Interviewer: The target is a bacterial MarR family transcriptional regulator: MAQTPRVQIRRIYDDPEDSDGARILVDRLWPRGISKDRAQLTDWCKEVAPSTDLRKWYSHDPARFDEFADRYRTELTSDDEQKAALQKLKSFVAEGPVTLLTATKEPKISEAEVLLRMLTGH

The starting minibinder is: MNYIERLKEIAEKYGKFSVEELTKLLAEFLKNNSKDPEIQKMSIEELSREAVELLSKGQYDDFEEYIELIFEQ

This is the structural model for those sequences.
Amino acid sequence: MAQTPRVQIRRIYDDPEDSDGARILVDRLWPRGISKDRAQLTDWCKEVAPSTDLRKWYSHDPARFDEFADRYRTELTSDDEQKAALQKLKSFVAEGPVTLLTATKEPKISEAEVLLRMLTGH
Amino acid sequence: MNYIERLKEIAEKYGKFSVEELTKLLAEFLKNNSKDPEIQKMSIEELSREAVELLSKGQYDDFEEYIELIFEQ
Repeated sequence: MAQTPRVQIRRIYDDPEDSDGARILVDRLWPRGISKDRAQLTDWCKEVAPSTDLRKWYSHDPARFDEFADRYRTELTSDDEQKAALQKLKSFVAEGPVTLLTATKEPKISEAEVLLRMLTGH
Repeated sequence: MNYIERLKEIAEKYGKFSVEELTKLLAEFLKNNSKDPEIQKMSIEELSREAVELLSKGQYDDFEEYIELIFEQ
């Protein structure tokens, strides 16, 4: 019987753990100061990231997070490349635990949080 | 375009990086974010010497975003 998918967010700078399952980087640009060997990624799913225009508008401003989340979900349902990337994430979740990785210091107001909510039904 | 002048503008804007430091960050950025196999083979030292000559307009825009993200994180 398949386990309920466990999707979590961790910073890419945290040490990898066996319980991470599939380790998926969702940032569009490679984070400063970490090698690919140290990251131990299952996949770099950079195509799922928000558009550059949306990211620049958002600028991680907490007051804008709700609007950012709405606009990002719209991108993920309308842009062919982002849609395909989201489907790839869903396939990893169907196979087992997934850890979404990001470099941001505030993951709860990041793109990864929006993805977590979409992947877990919230 | 005159990328050295743009690096100086970035250094002034953020106040935390010299042009030399930005050049090293540019080299790291190119090594980790470029799809070009020739760039991926180059050492950081080689990239630091050639980085300004290697940038396309799109890569420059991505590098500026990279710097912004460093300051936001």

Designer: All structures and outcomes here are computed predictions, untested by experiment.

Interviewer: Does the binder variant with L to I at position 69 bind less well than the starting design, our initial reference?

Designer: No, it is predicted to bind about as well, so the reference stays. In helix 5, L69 only grazes target L29 and R55, and isoleucine still brushes L29. So marginal a contact seems to tolerate a similar side chain.

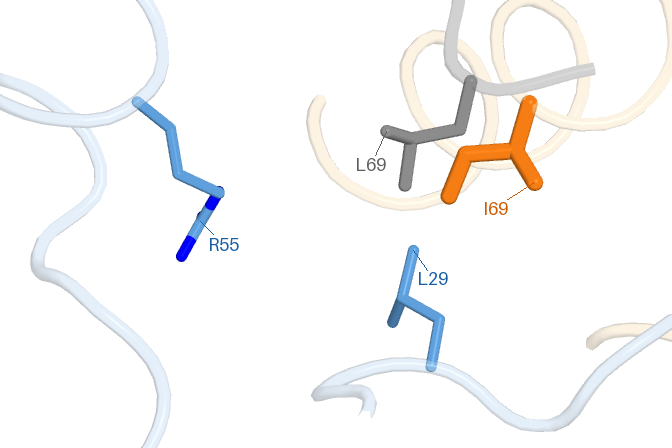
L to I at position 69, with the old side chain gray, the new one orange, and target L29 and R55 blue. These views use one predicted model apiece and draw its polar contacts as dashes; the description keeps to bonds found in a majority of the models.

Interviewer: Tell me if L to Y at position 25, with I to L at position 70, compromises binding.

Designer: Yes, predicted binding is compromised. Both original residues, in helices 2 and 5, rest against target R32. The fit around that arginine may be sensitive to shape, but the variant has no reliable pose, and neither substitution can be singled out.

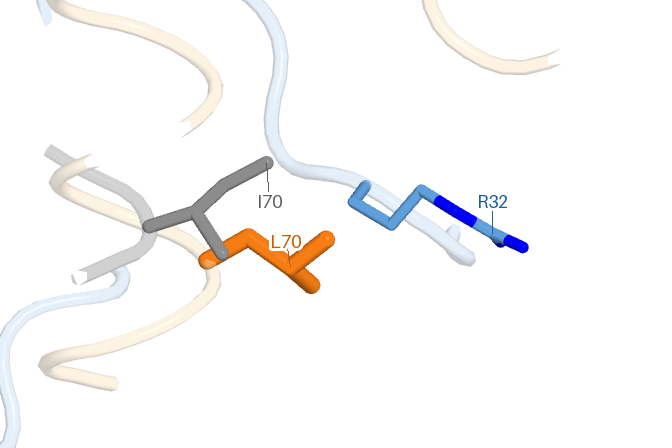
I to L at position 70, with target R32.

Interviewer: Do R to Q at position 6 and K to E at position 35 make a better binder?

Designer: Yes, it is predicted to be better and becomes the reference. The binder's loop residue K35 sits near target K46, positive against positive, and glutamate turns that into a salt bridge. Position 6, in helix 1, has no lasting target contact either way. The bridge is the likelier cause, though the substitutions are never separated.

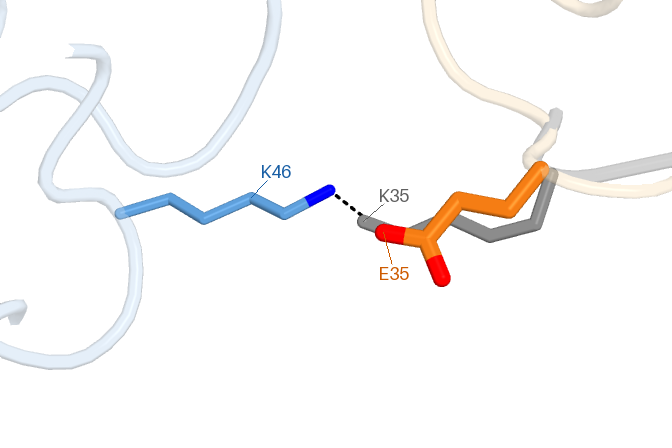
K to E at position 35, with target K46.

Interviewer: Is E to K at position 65, with I to M at position 70, worth it?

Designer: Probably not; binding is predicted to fall sharply. Binder E65, in helix 5, forms salt bridges with target R28 and R55 and touches L29, while binder I70 meets target R32. The variant cannot be placed with confidence. Lysine would plausibly repel both of E65's arginine partners, though methionine may contribute.

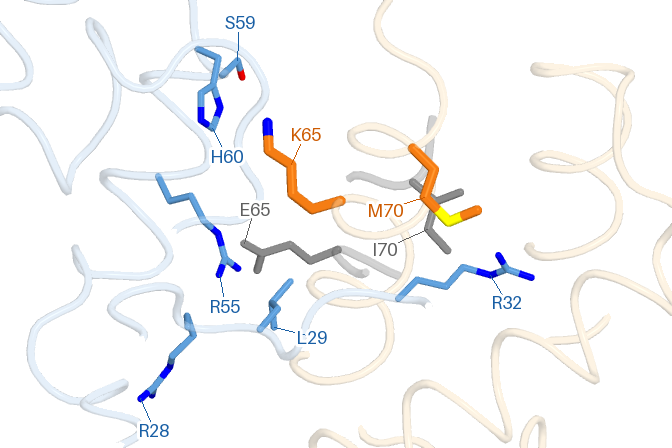
E to K at position 65 and I to M at position 70, with target residues including R28, L29, R32 and R55.

Interviewer: What is the expected effect of D to N at position 62?

Designer: It is expected to diminish binding greatly. In helix 5, D62 forms a salt bridge with target R28 and lies against L29. Asparagine is similar in size but neutral, and no dependable pose emerges, which suggests that the charge matters.

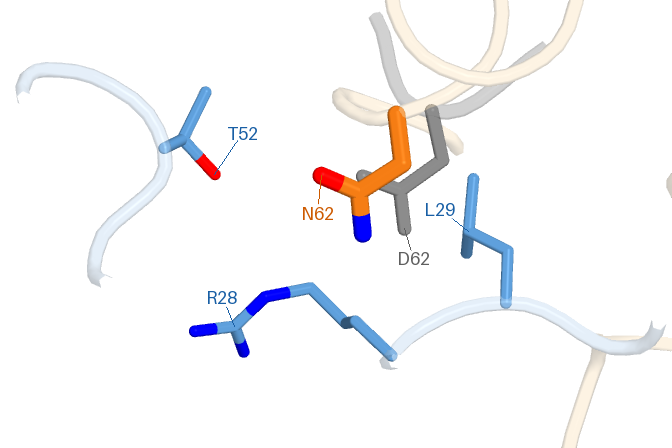
D to N at position 62, with target R28, L29 and T52.

Interviewer: How does Y to W at position 3, with L to K at position 54, compare with the reference?

Designer: It outperforms the reference in predicted affinity, and both substitutions carry forward. Neither position 3, in a loop, nor 54, in helix 4, holds a target contact before or after, so contacts do not explain the gain.

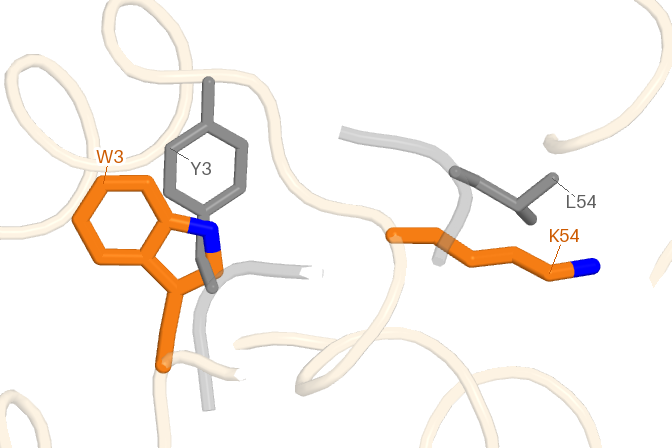
Y to W at position 3 and L to K at position 54.

Interviewer: Does the variant with E to P at position 65 and Y to S at position 66 bind less well?

Designer: Yes, far less well in the prediction, with no trustworthy pose. Proline removes the charge that pairs with target R28 and R55 and may distort helix 5. Serine removes the ring lying against target R32. Either could be responsible.

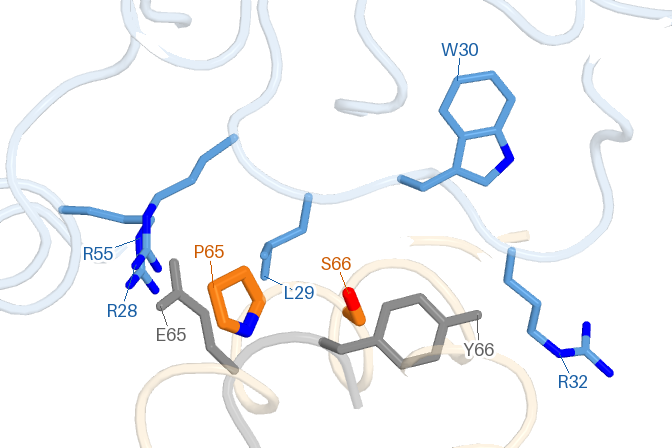
E to P at position 65 and Y to S at position 66, with target R28, L29, W30, R32 and R55.

Interviewer: Tell me if combining L to Y at position 25 with D to N at position 62 compromises binding.

Designer: Yes, predicted binding suffers badly, and the pose is uncertain. In the reference, binder L25 meets target R32 and binder D62 pairs with target R28. Asparagine alone already causes a large drop, so tyrosine's share is unclear.

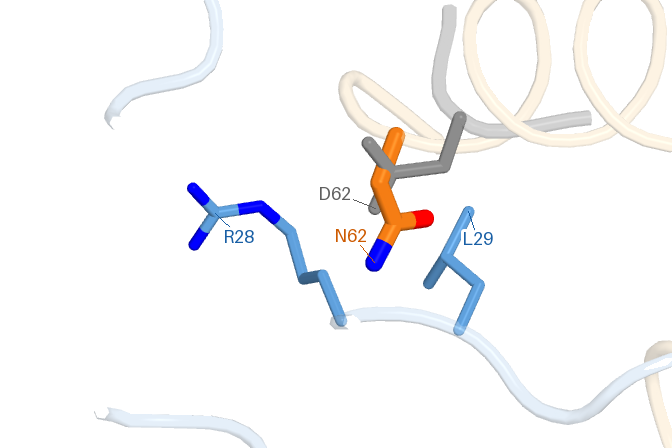
D to N at position 62, with target R28 and L29.

Interviewer: Do N to E at position 32 and Q to Y at position 73 make a better binder?

Designer: No, a much poorer one is predicted. Position 32, in helix 2, stays against target W30. At the binder's tail, a backbone hydrogen bond to target K105 gives way to packing on that lysine. The pose shifts, and target R55 gains packing from binder E65 and a salt bridge from E68. These contacts do not readily explain the loss.

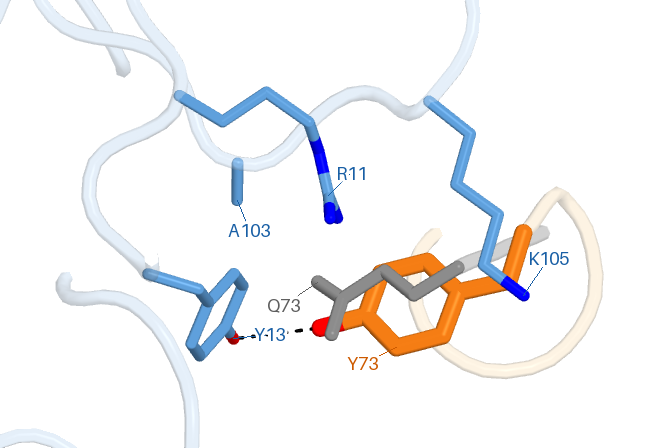
Q to Y at position 73, with target R11, Y13, A103 and K105.

Interviewer: Is Y to W at position 60 worth it?

Designer: Probably, yes. A gain in binding is predicted, and this becomes the reference. Neither ring keeps contact with the target, but binder Y66, also in helix 5, now packs against target L29. Tryptophan may help indirectly by adjusting how that helix sits.

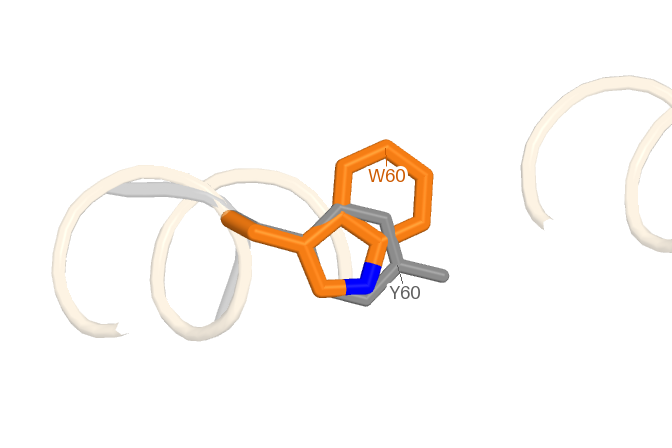
Y to W at position 60 of the binder.

Interviewer: What is the expected effect of I to E at position 70?

Designer: It is expected to weaken binding greatly. Glutamate keeps the packing with target R32 and adds a salt bridge to it, but binder F29 and Y66 both lose hold of target L29. That hydrophobic packing seems to be worth more than the new charge pair.

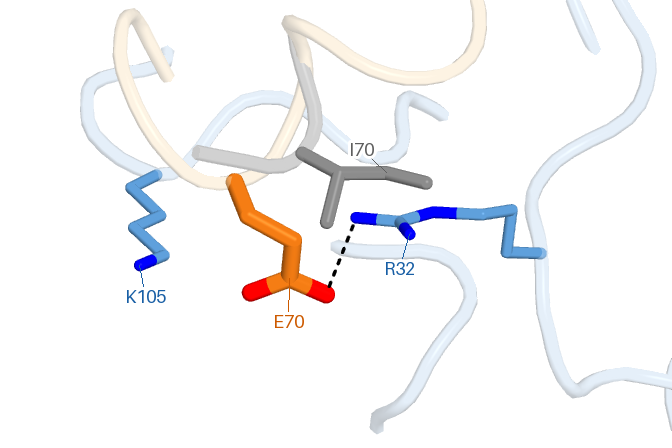
I to E at position 70, with target R32 and K105.

Interviewer: How does E to L at position 9, with K to S at position 41, compare?

Designer: Its predicted affinity falls short of the reference. These positions, in helices 1 and 3, make no stable target contact in either form. Binder Y66 loses its packing with target L29, possibly an indirect effect.

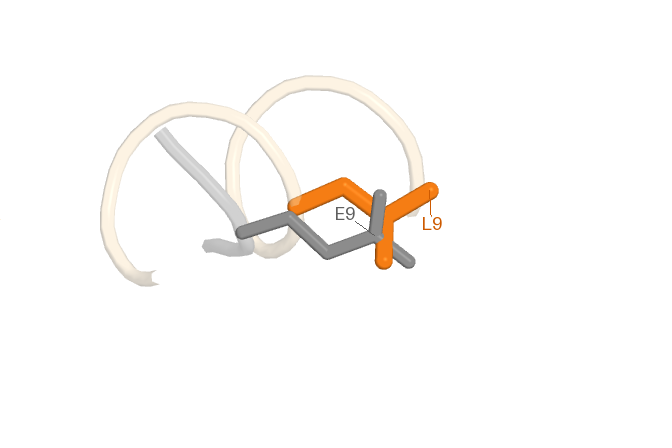
E to L at position 9 of the binder.

Interviewer: Does the variant with K to E at position 24 and L to I at position 69 bind less well?

Designer: Yes, less well as modelled. Position 24, in helix 2, has no steady target partner either way. Position 69 loses its faint touch on target L29 and H60, and binder Y66 slips off L29. Isoleucine alone is neutral in the starting design, which hints at the glutamate, but the background differs.

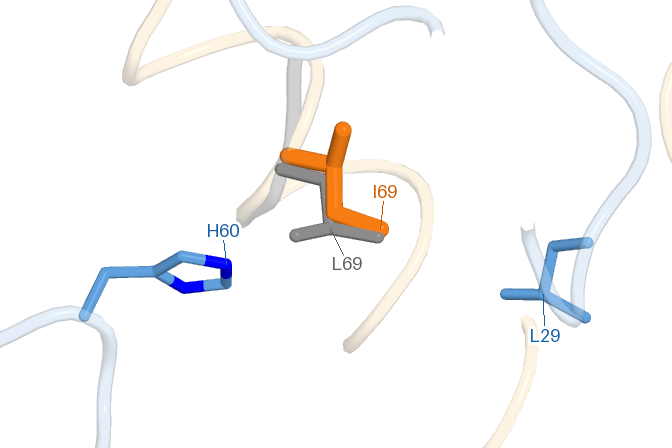
L to I at position 69, with target L29 and H60.

Interviewer: Tell me if K to E at position 24, with E to S at position 45, compromises binding.

Designer: Yes, severely, according to the prediction. Neither position 24 nor 45, in helix 4, engages the target consistently before or after. Binder Y66 again leaves target L29, but that hardly explains so large a drop.

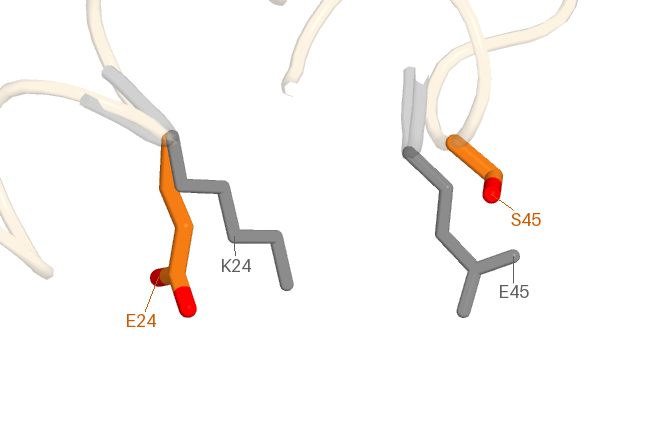
K to E at position 24 and E to S at position 45.

Interviewer: Do K to S at position 41 and L to F at position 47 make a better binder?

Designer: No, it is predicted to be poorer. Neither site, in helices 3 and 4, has or gains a firm target contact. Binder E28 picks up a hydrogen bond to the backbone of target G33, while binder Y66 loses target L29, apparently an unfavorable trade.

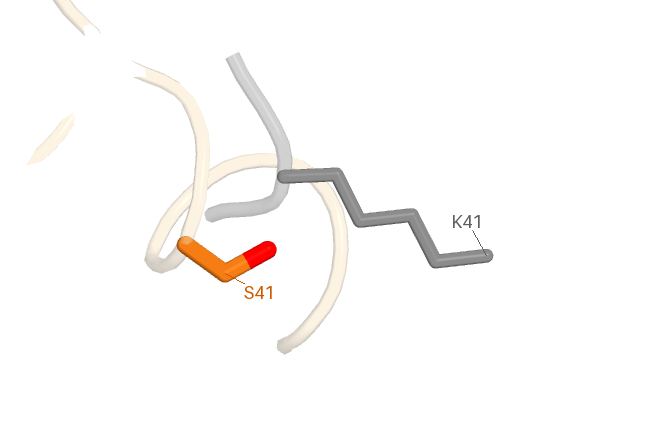
K to S at position 41, with the old binder laid onto the new pose.

Interviewer: Is F to L at position 71 worth it?

Designer: Probably not; binding is predicted to fall. Neither side chain stays in touch with the target, yet binder Y66 loses its packing with target L29. The larger ring may help position helix 5, where it sits.

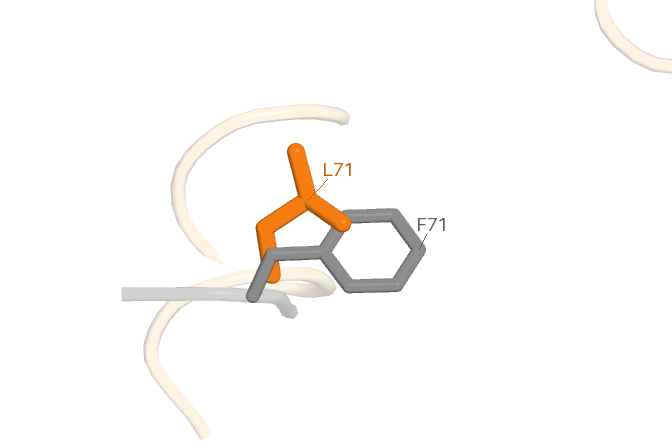
F to L at position 71 of the binder.

Interviewer: What is the expected effect of Q to K at position 59 with E to F at position 72?

Designer: They are expected to diminish binding greatly. Both lie in helix 5, without persistent target contacts before or after, and binder Y66 parts from target L29. Both make the binder less negative, which might suit this positively charged site poorly, but the contacts leave the size of the loss unexplained.

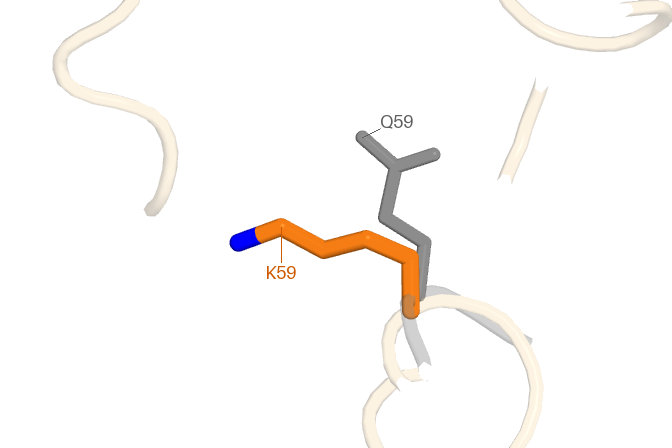
Q to K at position 59 of the binder.

Interviewer: Which design is best overall?

Designer: The one carrying W3, Q6, E35, K54 and W60. It is predicted to bind far better than the start, with a confidently modelled interface: MNWIEQLKEIAEKYGKFSVEELTKLLAEFLKNNSEDPEIQKMSIEELSREAVEKLSKGQWDDFEEYIELIFEQ

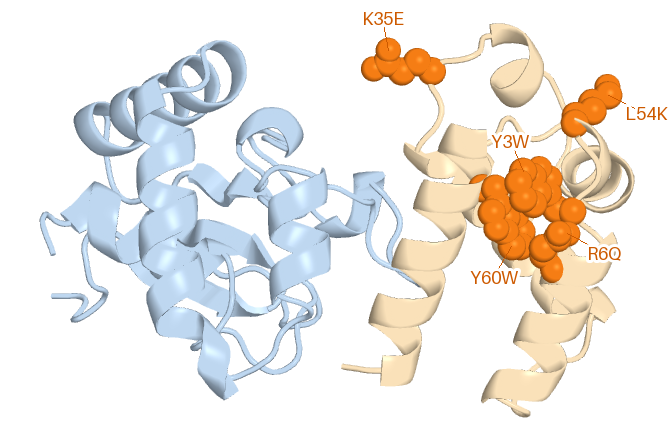
The final complex, with the target pale blue, the binder pale orange, and side chains that differ from the start as orange spheres.

Interviewer: What does this target want from a binder?

Designer: The predictions favor well-placed acidic side chains: binder D62 facing target R28, E65 facing target R28 and R55, and probably E35 facing target K46. They also favor hydrophobic packing, with binder F29 and Y66 on target L29, and binder L25, Y66 and I70 around target R32. Neutral polar residues complete the interface: binder N32 and N33 lie against target W30, N33 hydrogen bonds to its backbone, and binder Q73 hydrogen bonds to target H60.

They disfavor removing the negative charge at binder position 62 and, judging from paired substitutions, at 65. They also disfavor glutamate at 70, despite its salt bridge. Positions away from the interface deserve care too: tryptophan is favored at 60 and phenylalanine over leucine at 71, and the contact between binder Y66 and target L29 is easily lost after changes elsewhere.